The target is Phage Tail Protein X from Pseudovibrio, possibly a single domain of it.

Target sequence: MSTKITVTGEGITLDLLLVRVHGWKGQDLITEALSLNPGIAAEGALLTAGREVLIPDMPSETTTTPEPTIDLFG

Starting antibody Fv, with each chain numbered sequentially: VH: QVQLVQSGAEVRKPGASVKVSCKASGDSFSKYAYSWVRQAPGQGLEWMGSILLVLRYIAYAQKFQGRVTITADESTSTAYMELSSLRSEDTAIYYCARAGQDGLTADSWGKGTLVTVSS VL: DIQMTQSPSTLSASIGDRVTITCRASEGIYNLLAWYQQKPGKAPKLLIYKASTLQSGAPSRFSGSGSGTDFTLTISSLQPDDFATYYCQQVLSNPETFGGGTKLEIK

This is the structural model for those sequences.
Amino acid sequence: MSTKITVTGEGITLDLLLVRVHGWKGQDLITEALSLNPGIAAEGALLTAGREVLIPDMPSETTTTPEPTIDLFG
Amino acid sequence: QVQLVQSGAEVRKPGASVKVSCKASGDSFSKYAYSWVRQAPGQGLEWMGSILLVLRYIAYAQKFQGRVTITADESTSTAYMELSSLRSEDTAIYYCARAGQDGLTADSWGKGTLVTVSS
Amino acid sequence: DIQMTQSPSTLSASIGDRVTITCRASEGIYNLLAWYQQKPGKAPKLLIYKASTLQSGAPSRFSGSGSGTDFTLTISSLQPDDFATYYCQQVLSNPETFGGGTKLEIK
């Protein structure tokens, strides 16, 4: 579903939050995150402290490819 | 496994600047985040700032805002930290560190660069 | 800034002991917390990230727990290699603050 995170401090962007919660793969969720947070793109790149942000869950096994650093099936 | 090779020890007078380099080897430089963390003698760790290359994002601790500049040169796979208007309390070991592929926390660290600020 | 308070600041323990170190955040940081080990003259080494996930290559006797504001690092059976200083770090917000450290000494 999603995780609610309240922005603290300064210099926080949506894509940074996605990476902090999910690692580099969190970048793949930017479109879903924008959909979960109507109007957030219009607020500018920097999120205001106190802004509640819904962070999507990582889809199970959904990645761009099964990927160069983990090749279990060679 | 990445190796982070930092530039050598520096001695500076108060008011001067210092620029420390951190060359990454072995992995794709632009996929990662690089952080600068310092440790004064006998003290704990203090985060100074980070550059997240793929996000084109740079952040600094407010304590250092205006005195610290973090940059990167992708052609040489080198991150840099420059600290200006040095004070004696800036004497510390300066570490560069790389966040791993999960982007969260520093899984690789340089050996540190000692910067001594003395009159 | 989010303050990270570690306790105790110094801990004496014997080989084989179960050791617990705590870290408290001044505000909720979810599970966005890391633990590092640092030996004298060396750079820190990542042990635990996301509060409870063991870093690849770290010994399985290390475990982490907690969420929100209260976190613990546990060493189930202390080994000679474990005498070091341990730091927590929150990675939710800038500045990504470290705790003050816990020095683990041989008793």
């Amino acid at each position: 579903m999603s995780t609610k995170i309240t922005v603290t401090g300064e210099g926080i962007t949506l894509d940074l939050l996605l990476v902090r919660v999910h690692g580099w793969k969190g970048q793949d969720l930017i479109t879903e995150a924008l959909s979960l947070n109507p109007g957030i793109a219009a607020e500018g790149a920097l999120l205001t402290a106190g802004r509640e942000v819904l962070i999507p869950d990582m889809p199970s096994e959904t990645t761009t490819t099964p990927e160069p650093t983990i090749d279990l099936f060679g | 496994q990445v190796q982070l090779v930092q530039s050598g020890a520096e001695v500076r007078k108060p008011g001067a600047s210092v620029k420390v380099s951190c060359k990454a080897s072995g992995d794709s430089f632009s996929k990662y985040a690089y952080s600068w963390v310092r440790q004064a003698p006998g003290q704990g760790l203090e985060w100074m700032g980070s550059i997240l290359l793929v996000l084109r994002y740079i952040a600094y601790a407010q304590k250092f805002q205006g005195r610290v500049t973090i940059t990167a040169d992708e052609s040489t796979s080198t991150a840099y930290m420059e600290l200006s208007s040095l004070r004696s309390e800036d004497t510390a070991i300066y570490y560069c560190a790389r966040a791993g592929q999960d982007g969260l926390t520093a899984d690789s660290w340089g050996k540190g660069t000692l910067v001594t600020v003395s009159s | 800034d989010i303050q990270m308070t570690q306790s105790p600041s110094t801990l004496s323990a014997s080989i084989g002991d179960r050791v617990t170190i705590t870290c408290r955040a001044s505000e909720g940081i979810y599970n966005l917390l890391a633990w590092y080990q640092q030996k004298p003259g060396k750079a820190p080494k990542l042990l635990i990230y996301k509060a409870s996930t063991l870093q690849s290559g770290a010994p399985s006797r290390f475990s982490g727990s907690g969420s929100g504001t209260d976190f613990t690092l546990t060493i189930s059976s202390l080994q000679p290699d474990d005498f070091a200083t341990y730091y927590c770090q929150q990675v939710l917000s800038n500045p990504e603050t470290f705790g003050g450290g816990t020095k683990l000494e041989i008793k």

Every gain, loss or tie described here, like every structure, is computed rather than measured.

Step 1. What does heavy A33V, in CDR-H1, do to the starting design?

Result: It is strongly disfavored by the calculation. Heavy A33 rests against target W24, whereas the valine variant cannot be placed reliably on the target. A branched side chain may be too large beside the indole ring. The starting design remains the baseline, the best design so far.

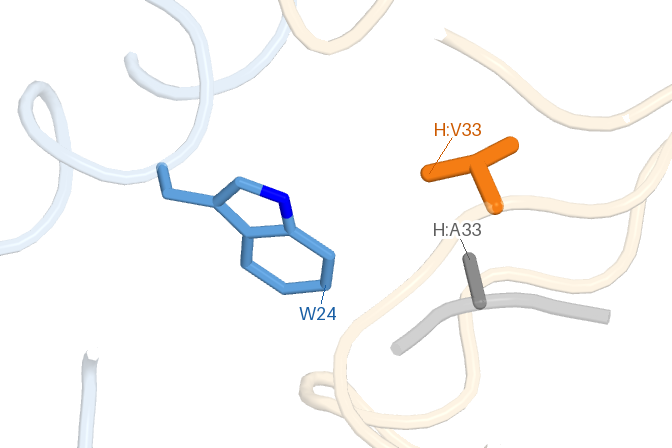
Heavy A33V beside target W24, with the old side chain gray, the new one orange and the target blue. Throughout, dashed lines are the polar contacts of just the one model drawn; the description keeps to bonds found in a majority of the models.

Step 2. How does heavy G103S/light L92D, in the two CDR3 loops, fare?

Result: The pair ranks far lower and is dropped. Heavy G103 skims target V19, G23 and W24, and the backbone of light L92 hydrogen-bonds to target R20. The variant has no dependable binding geometry. Crowding by serine or the cost of burying aspartate could be responsible, but neither substitution is isolated.

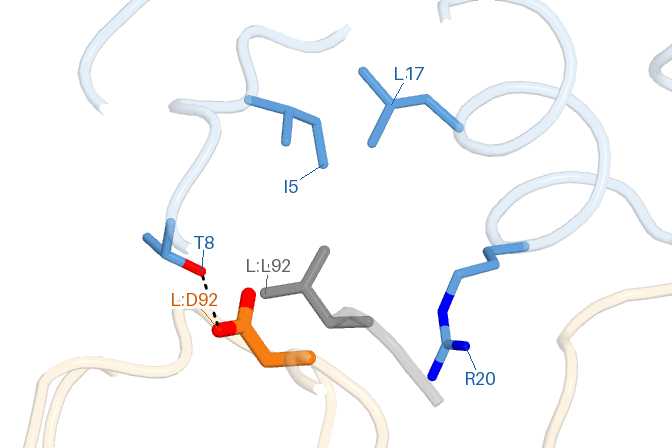
Light L92D with target I5, T8, L17 and R20.

Step 3. What follows from light V91S, in CDR-L3?

Result: The modelled interaction gets stronger, and this becomes the baseline. Serine keeps the backbone hydrogen bond that valine makes to target R20. Elsewhere, heavy L52 and Q101 lose contacts with target W24, and light L32 loses its packing against R20. The contacts therefore do not explain the gain, though a small polar side chain may suit the loop better.

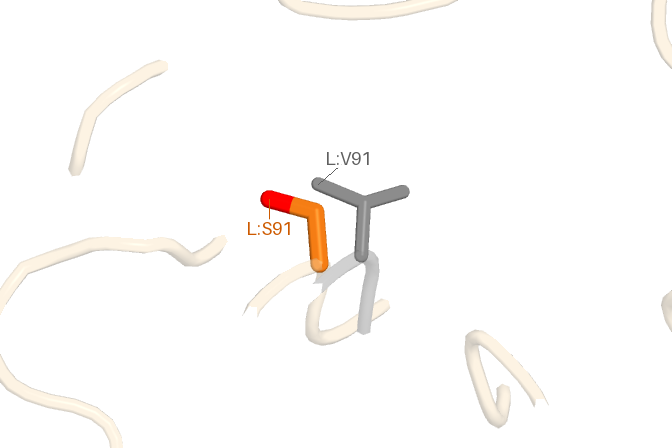
Light V91S, with no target residue near enough to be drawn.

Step 4. Does heavy L53W, in CDR-H2, change the prediction?

Result: It ranks about level, so the baseline stands. Neither leucine nor tryptophan touches the target consistently, which probably explains why the extra bulk matters little. Nearby heavy L55 gains contact with target V19, without apparent benefit.

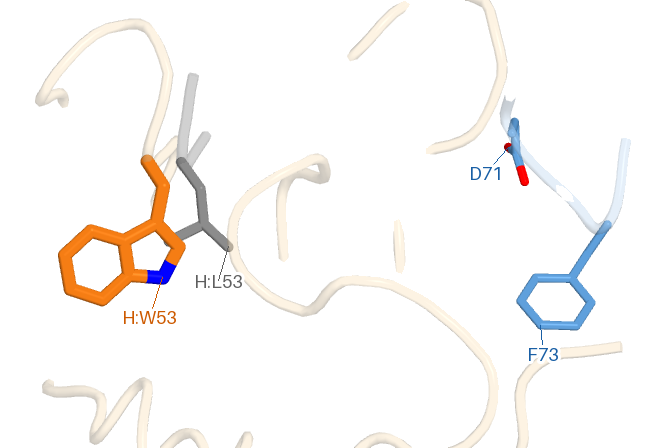
Heavy L53W with target D71 and F73.

Step 5. What happens with light L32Y/S91E, in CDR-L1 and CDR-L3?

Result: This comes out far behind in the prediction and is discarded. In the baseline, light L32 lies against target V21 and the backbone of light S91 hydrogen-bonds to target R20. The variant's placement is uncertain. Both side chains grow, which may crowd this part of the target helix despite glutamate's favorable charge for arginine. Either could be the cause.

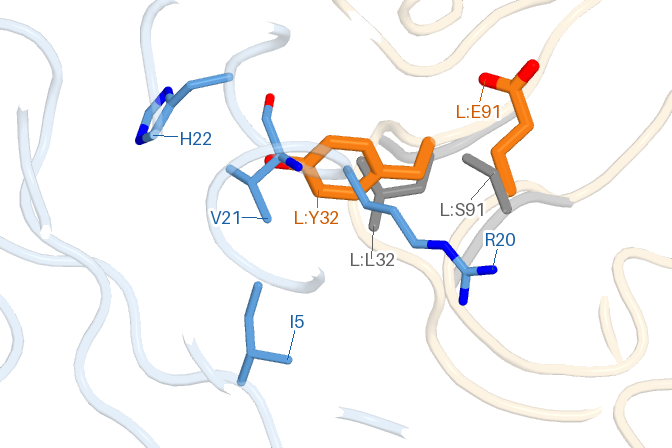
Light L32Y/S91E laid onto the earlier design's pose, with target I5, R20, V21 and H22.

Step 6. What is the effect of heavy D102G, in CDR-H3?

Result: It is expected to reduce affinity sharply and is not kept. Heavy D102 forms a backbone-to-backbone hydrogen bond with target W24, and with glycine no convincing complex emerges. Glycine has the atoms for that bond, so its flexibility may instead unsettle the loop that positions them.

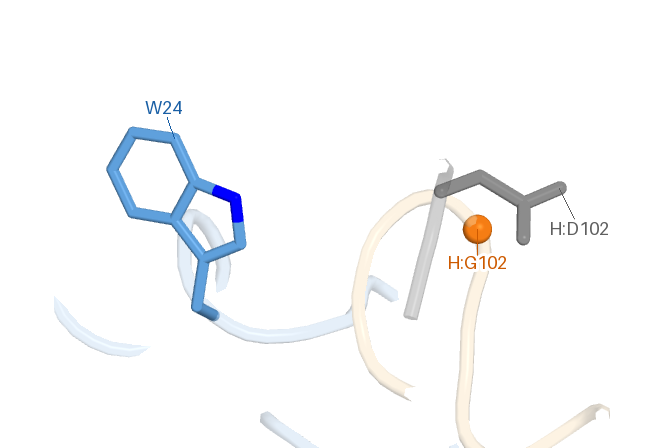
Heavy D102G beside target W24.

Step 7. How does light E27F, in CDR-L1, compare?

Result: It is favored by the calculation and joins the baseline. Glutamate only grazes target T8, while phenylalanine lies against both T6 and T8, where a target strand runs into a loop. Light I2 also gains contact with T8 and light Y30 with target T3, although light E96 loses some packing against target R20. The ring plausibly covers the threonine methyl groups better than a carboxylate can.

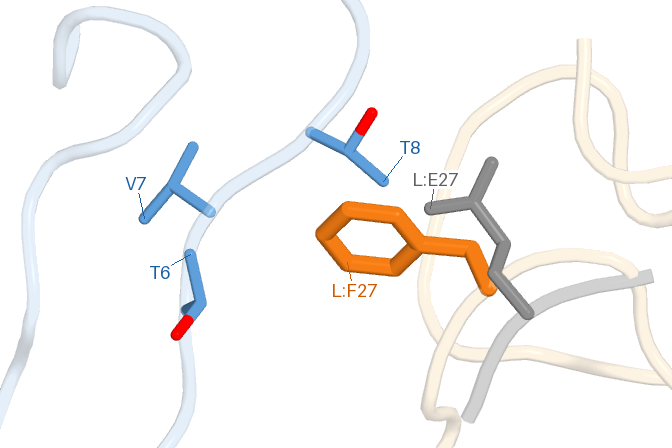
Light E27F with target T6, V7 and T8.

Step 8. Where does heavy Y32I/light S93A, in CDR-H1 and CDR-L3, land?

Result: It comes out ahead in the prediction, and both substitutions are carried forward. Heavy Y32 brushes target W24, whereas isoleucine makes no consistent target contact. Light A93 sits against target T8 just as serine does. Removing a hydroxyl might suit that increasingly nonpolar patch, but the contacts show no clear cause, and neither substitution can take the credit alone.

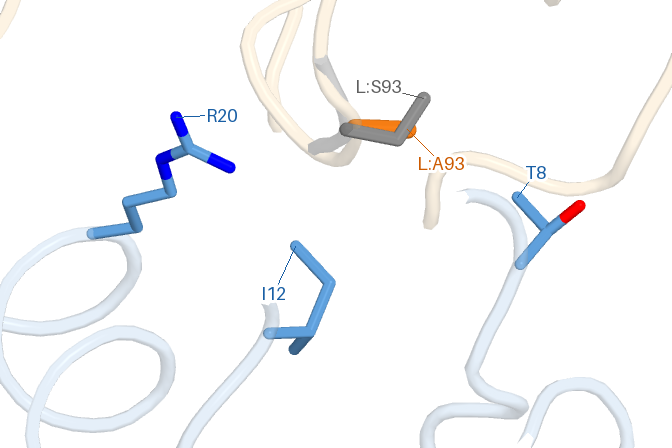
Light S93A with target T8, I12 and R20.

Step 9. What does heavy L55F, in CDR-H2, do?

Result: The modelled interaction gets much weaker, so leucine stays. Both side chains touch target D15, L16, V19 and Q27. At a distance, light Y30 trades its contact with target T3 for a hydrogen bond to the T6 backbone. The contacts do not account for so large a loss, but a rigid ring may fit this helical surface less well than leucine.

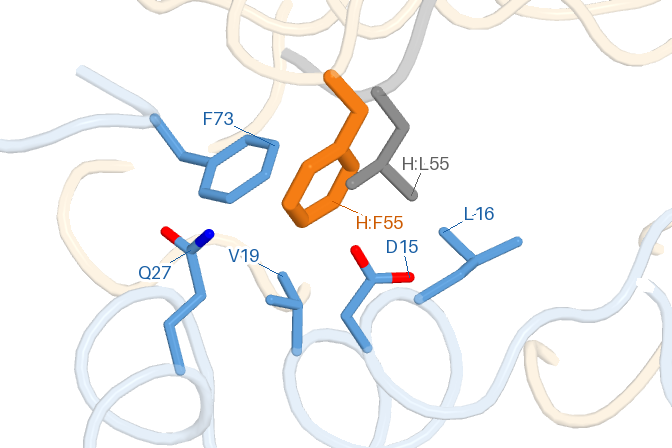
Heavy L55F with target D15, L16, V19, Q27 and F73.

Step 10. How is light L92Y, in CDR-L3, judged?

Result: It ranks much lower and is set aside. Tyrosine reaches target I5 and hydrogen-bonds to the T6 backbone, but leucine's backbone bond to target R20 disappears. Light N94 gains contact with target I12, while heavy L55 loses target L16. The new contacts seem a poor exchange for the grip on the helix. Together with step 2, this suggests the position prefers leucine.

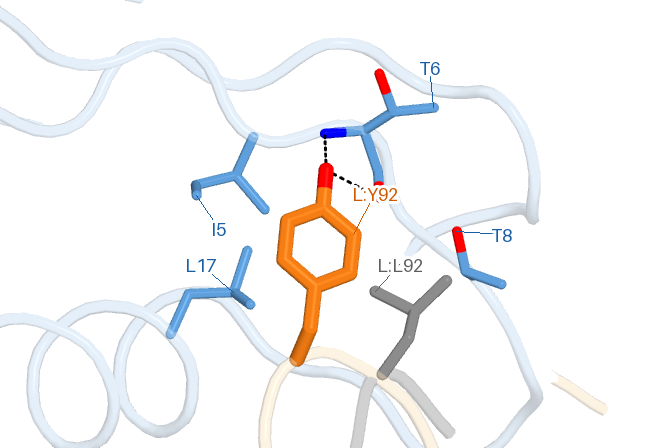
Light L92Y with target I5, T6, T8 and L17.

Step 11. What comes of heavy L55F/A99L, in CDR-H2 and CDR-H3?

Result: The calculation disfavors the pair, leaving the baseline unchanged. Phenylalanine keeps leucine's target partners and adds W24, to which the backbone of heavy G100 also gains a hydrogen bond. Heavy position 99 has no persistent target contact with either side chain. Given step 9, L55F is the likelier liability, despite its added contact.

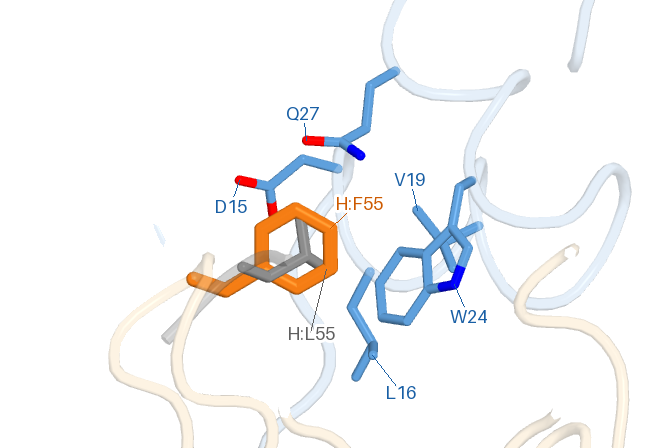
Heavy L55F with target D15, L16, V19, W24 and Q27.

Step 12. And heavy L55F/Q101E, in the same two loops?

Result: This falls behind in the prediction and is not adopted. Phenylalanine meets the same target D15, L16, V19 and Q27 as leucine, and heavy position 101 only skims target W24 as either glutamine or glutamate. The contacts reveal little, but the recurring loss points toward L55F.

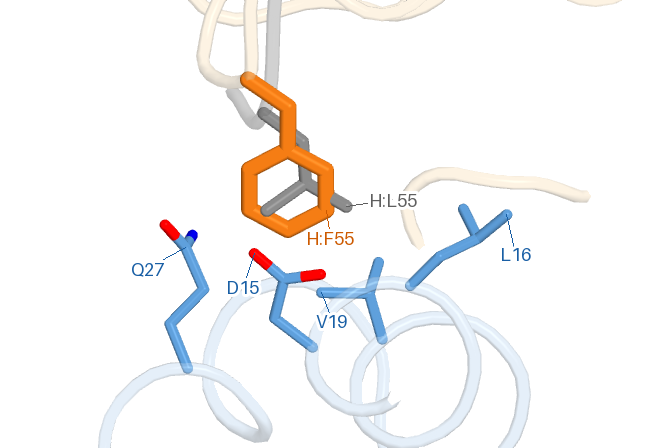
Heavy L55F with target D15, L16, V19 and Q27.

Step 13. What does heavy Q101E do alone?

Result: The modelled interaction is essentially unchanged, and the baseline is retained. Like glutamine, glutamate stays at the fringe of target W24, where its charge apparently matters little. New hydrogen bonds from the heavy G100 backbone to W24, and between the heavy D102 and target G23 backbones, bring no advantage. This supports blaming phenylalanine in step 12.

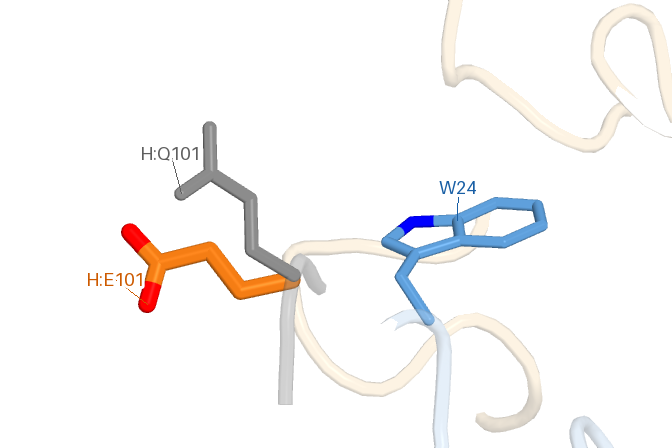
Heavy Q101E beside target W24.

Step 14. How does heavy A99L/Q101E, both in CDR-H3, compare?

Result: It roughly ties in the prediction and is not carried forward. Heavy position 99 still lacks a lasting target contact, and 101 still just brushes target W24. These peripheral positions seem tolerant, which further implicates L55F in steps 11 and 12.

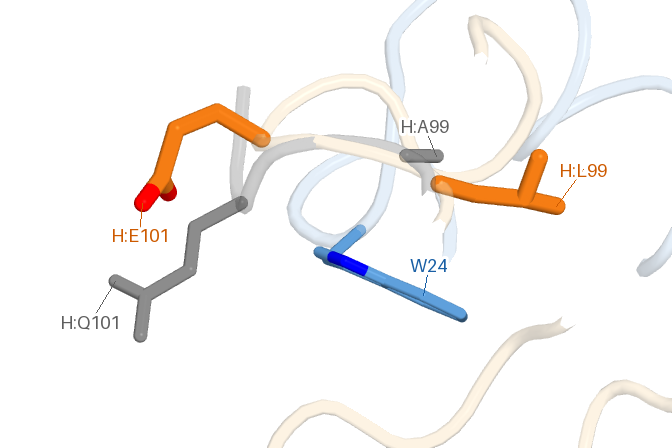
Heavy A99L/Q101E with target W24.

Step 15. What is predicted for light N94Q, in CDR-L3?

Result: It is expected to reduce affinity greatly, so asparagine stays. Light N94 hydrogen-bonds to both the target E10 backbone and target R20, bridging loop and helix. With glutamine, the model cannot settle on a binding arrangement. The amide is the same, but an extra methylene probably moves it out of register.

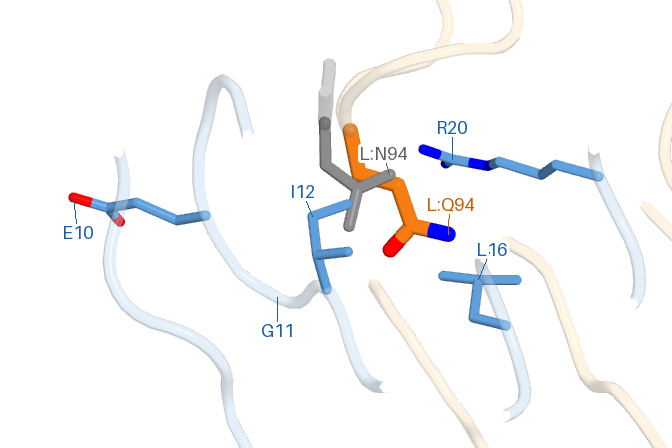
Light N94Q with target E10, G11, I12, L16 and R20.

Step 16. What does light Y30E, in CDR-L1, change?

Result: It ranks about the same, and the baseline holds. Tyrosine touches target T3 and I5, while glutamate keeps only T3. Light L92 picks up I5, perhaps compensating, and light L32 loses contact with target R20. An aromatic ring appears dispensable beside this strand.

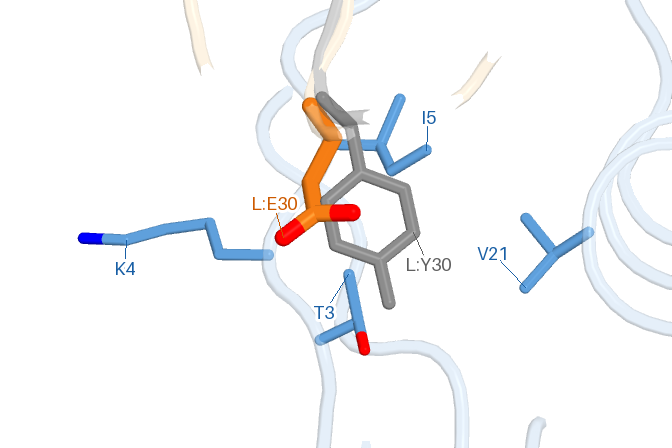
Light Y30E with target T3, K4, I5 and V21.

The best design is the baseline from step 8, carrying heavy Y32I and light E27F/V91S/S93A. It ranks far higher than the start and has a confidently predicted interface.

Final sequence: VH: QVQLVQSGAEVRKPGASVKVSCKASGDSFSKIAYSWVRQAPGQGLEWMGSILLVLRYIAYAQKFQGRVTITADESTSTAYMELSSLRSEDTAIYYCARAGQDGLTADSWGKGTLVTVSS VL: DIQMTQSPSTLSASIGDRVTITCRASFGIYNLLAWYQQKPGKAPKLLIYKASTLQSGAPSRFSGSGSGTDFTLTISSLQPDDFATYYCQQSLANPETFGGGTKLEIK

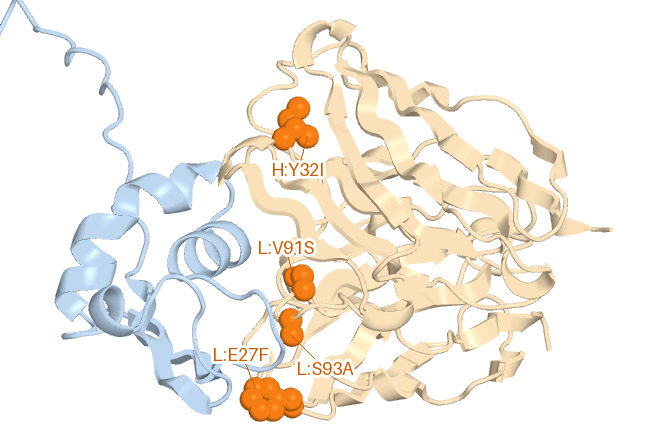
The final complex, with the target pale blue, the binder pale orange and side chains that differ from the start as orange spheres.

The predictions favor a binder that surrounds target R20, with a salt bridge from light E96, hydrogen bonds from light N94 and the light 91 and 92 backbones, and packing from heavy L104 and light L32. In CDR-L3, they prefer serine at 91, leucine at 92 and asparagine's short amide at 94. Target T6 and T8 suit a nonpolar cover, with phenylalanine at light 27 alongside light I2 and A93.

Along the target's D15, L16, V19 and Q27, the calculation favors leucine at heavy 55. Heavy Y57 and light K50 add hydrogen bonds to the target backbone at G11 and V21, respectively, and heavy K31 and V54 lie against target W24. Near that tryptophan, heavy 33 is best kept small and heavy 102 kept as aspartate.

Heavy 53, 99 and 101 and light 30 tolerate the substitutions tried, without predicted gain. The changes to avoid are aromatic rings at heavy 55 or light 92, extra bulk at heavy 33, a longer amide at light 94, glycine at heavy 102, and the pairs heavy G103S/light L92D and light L32Y/S91E.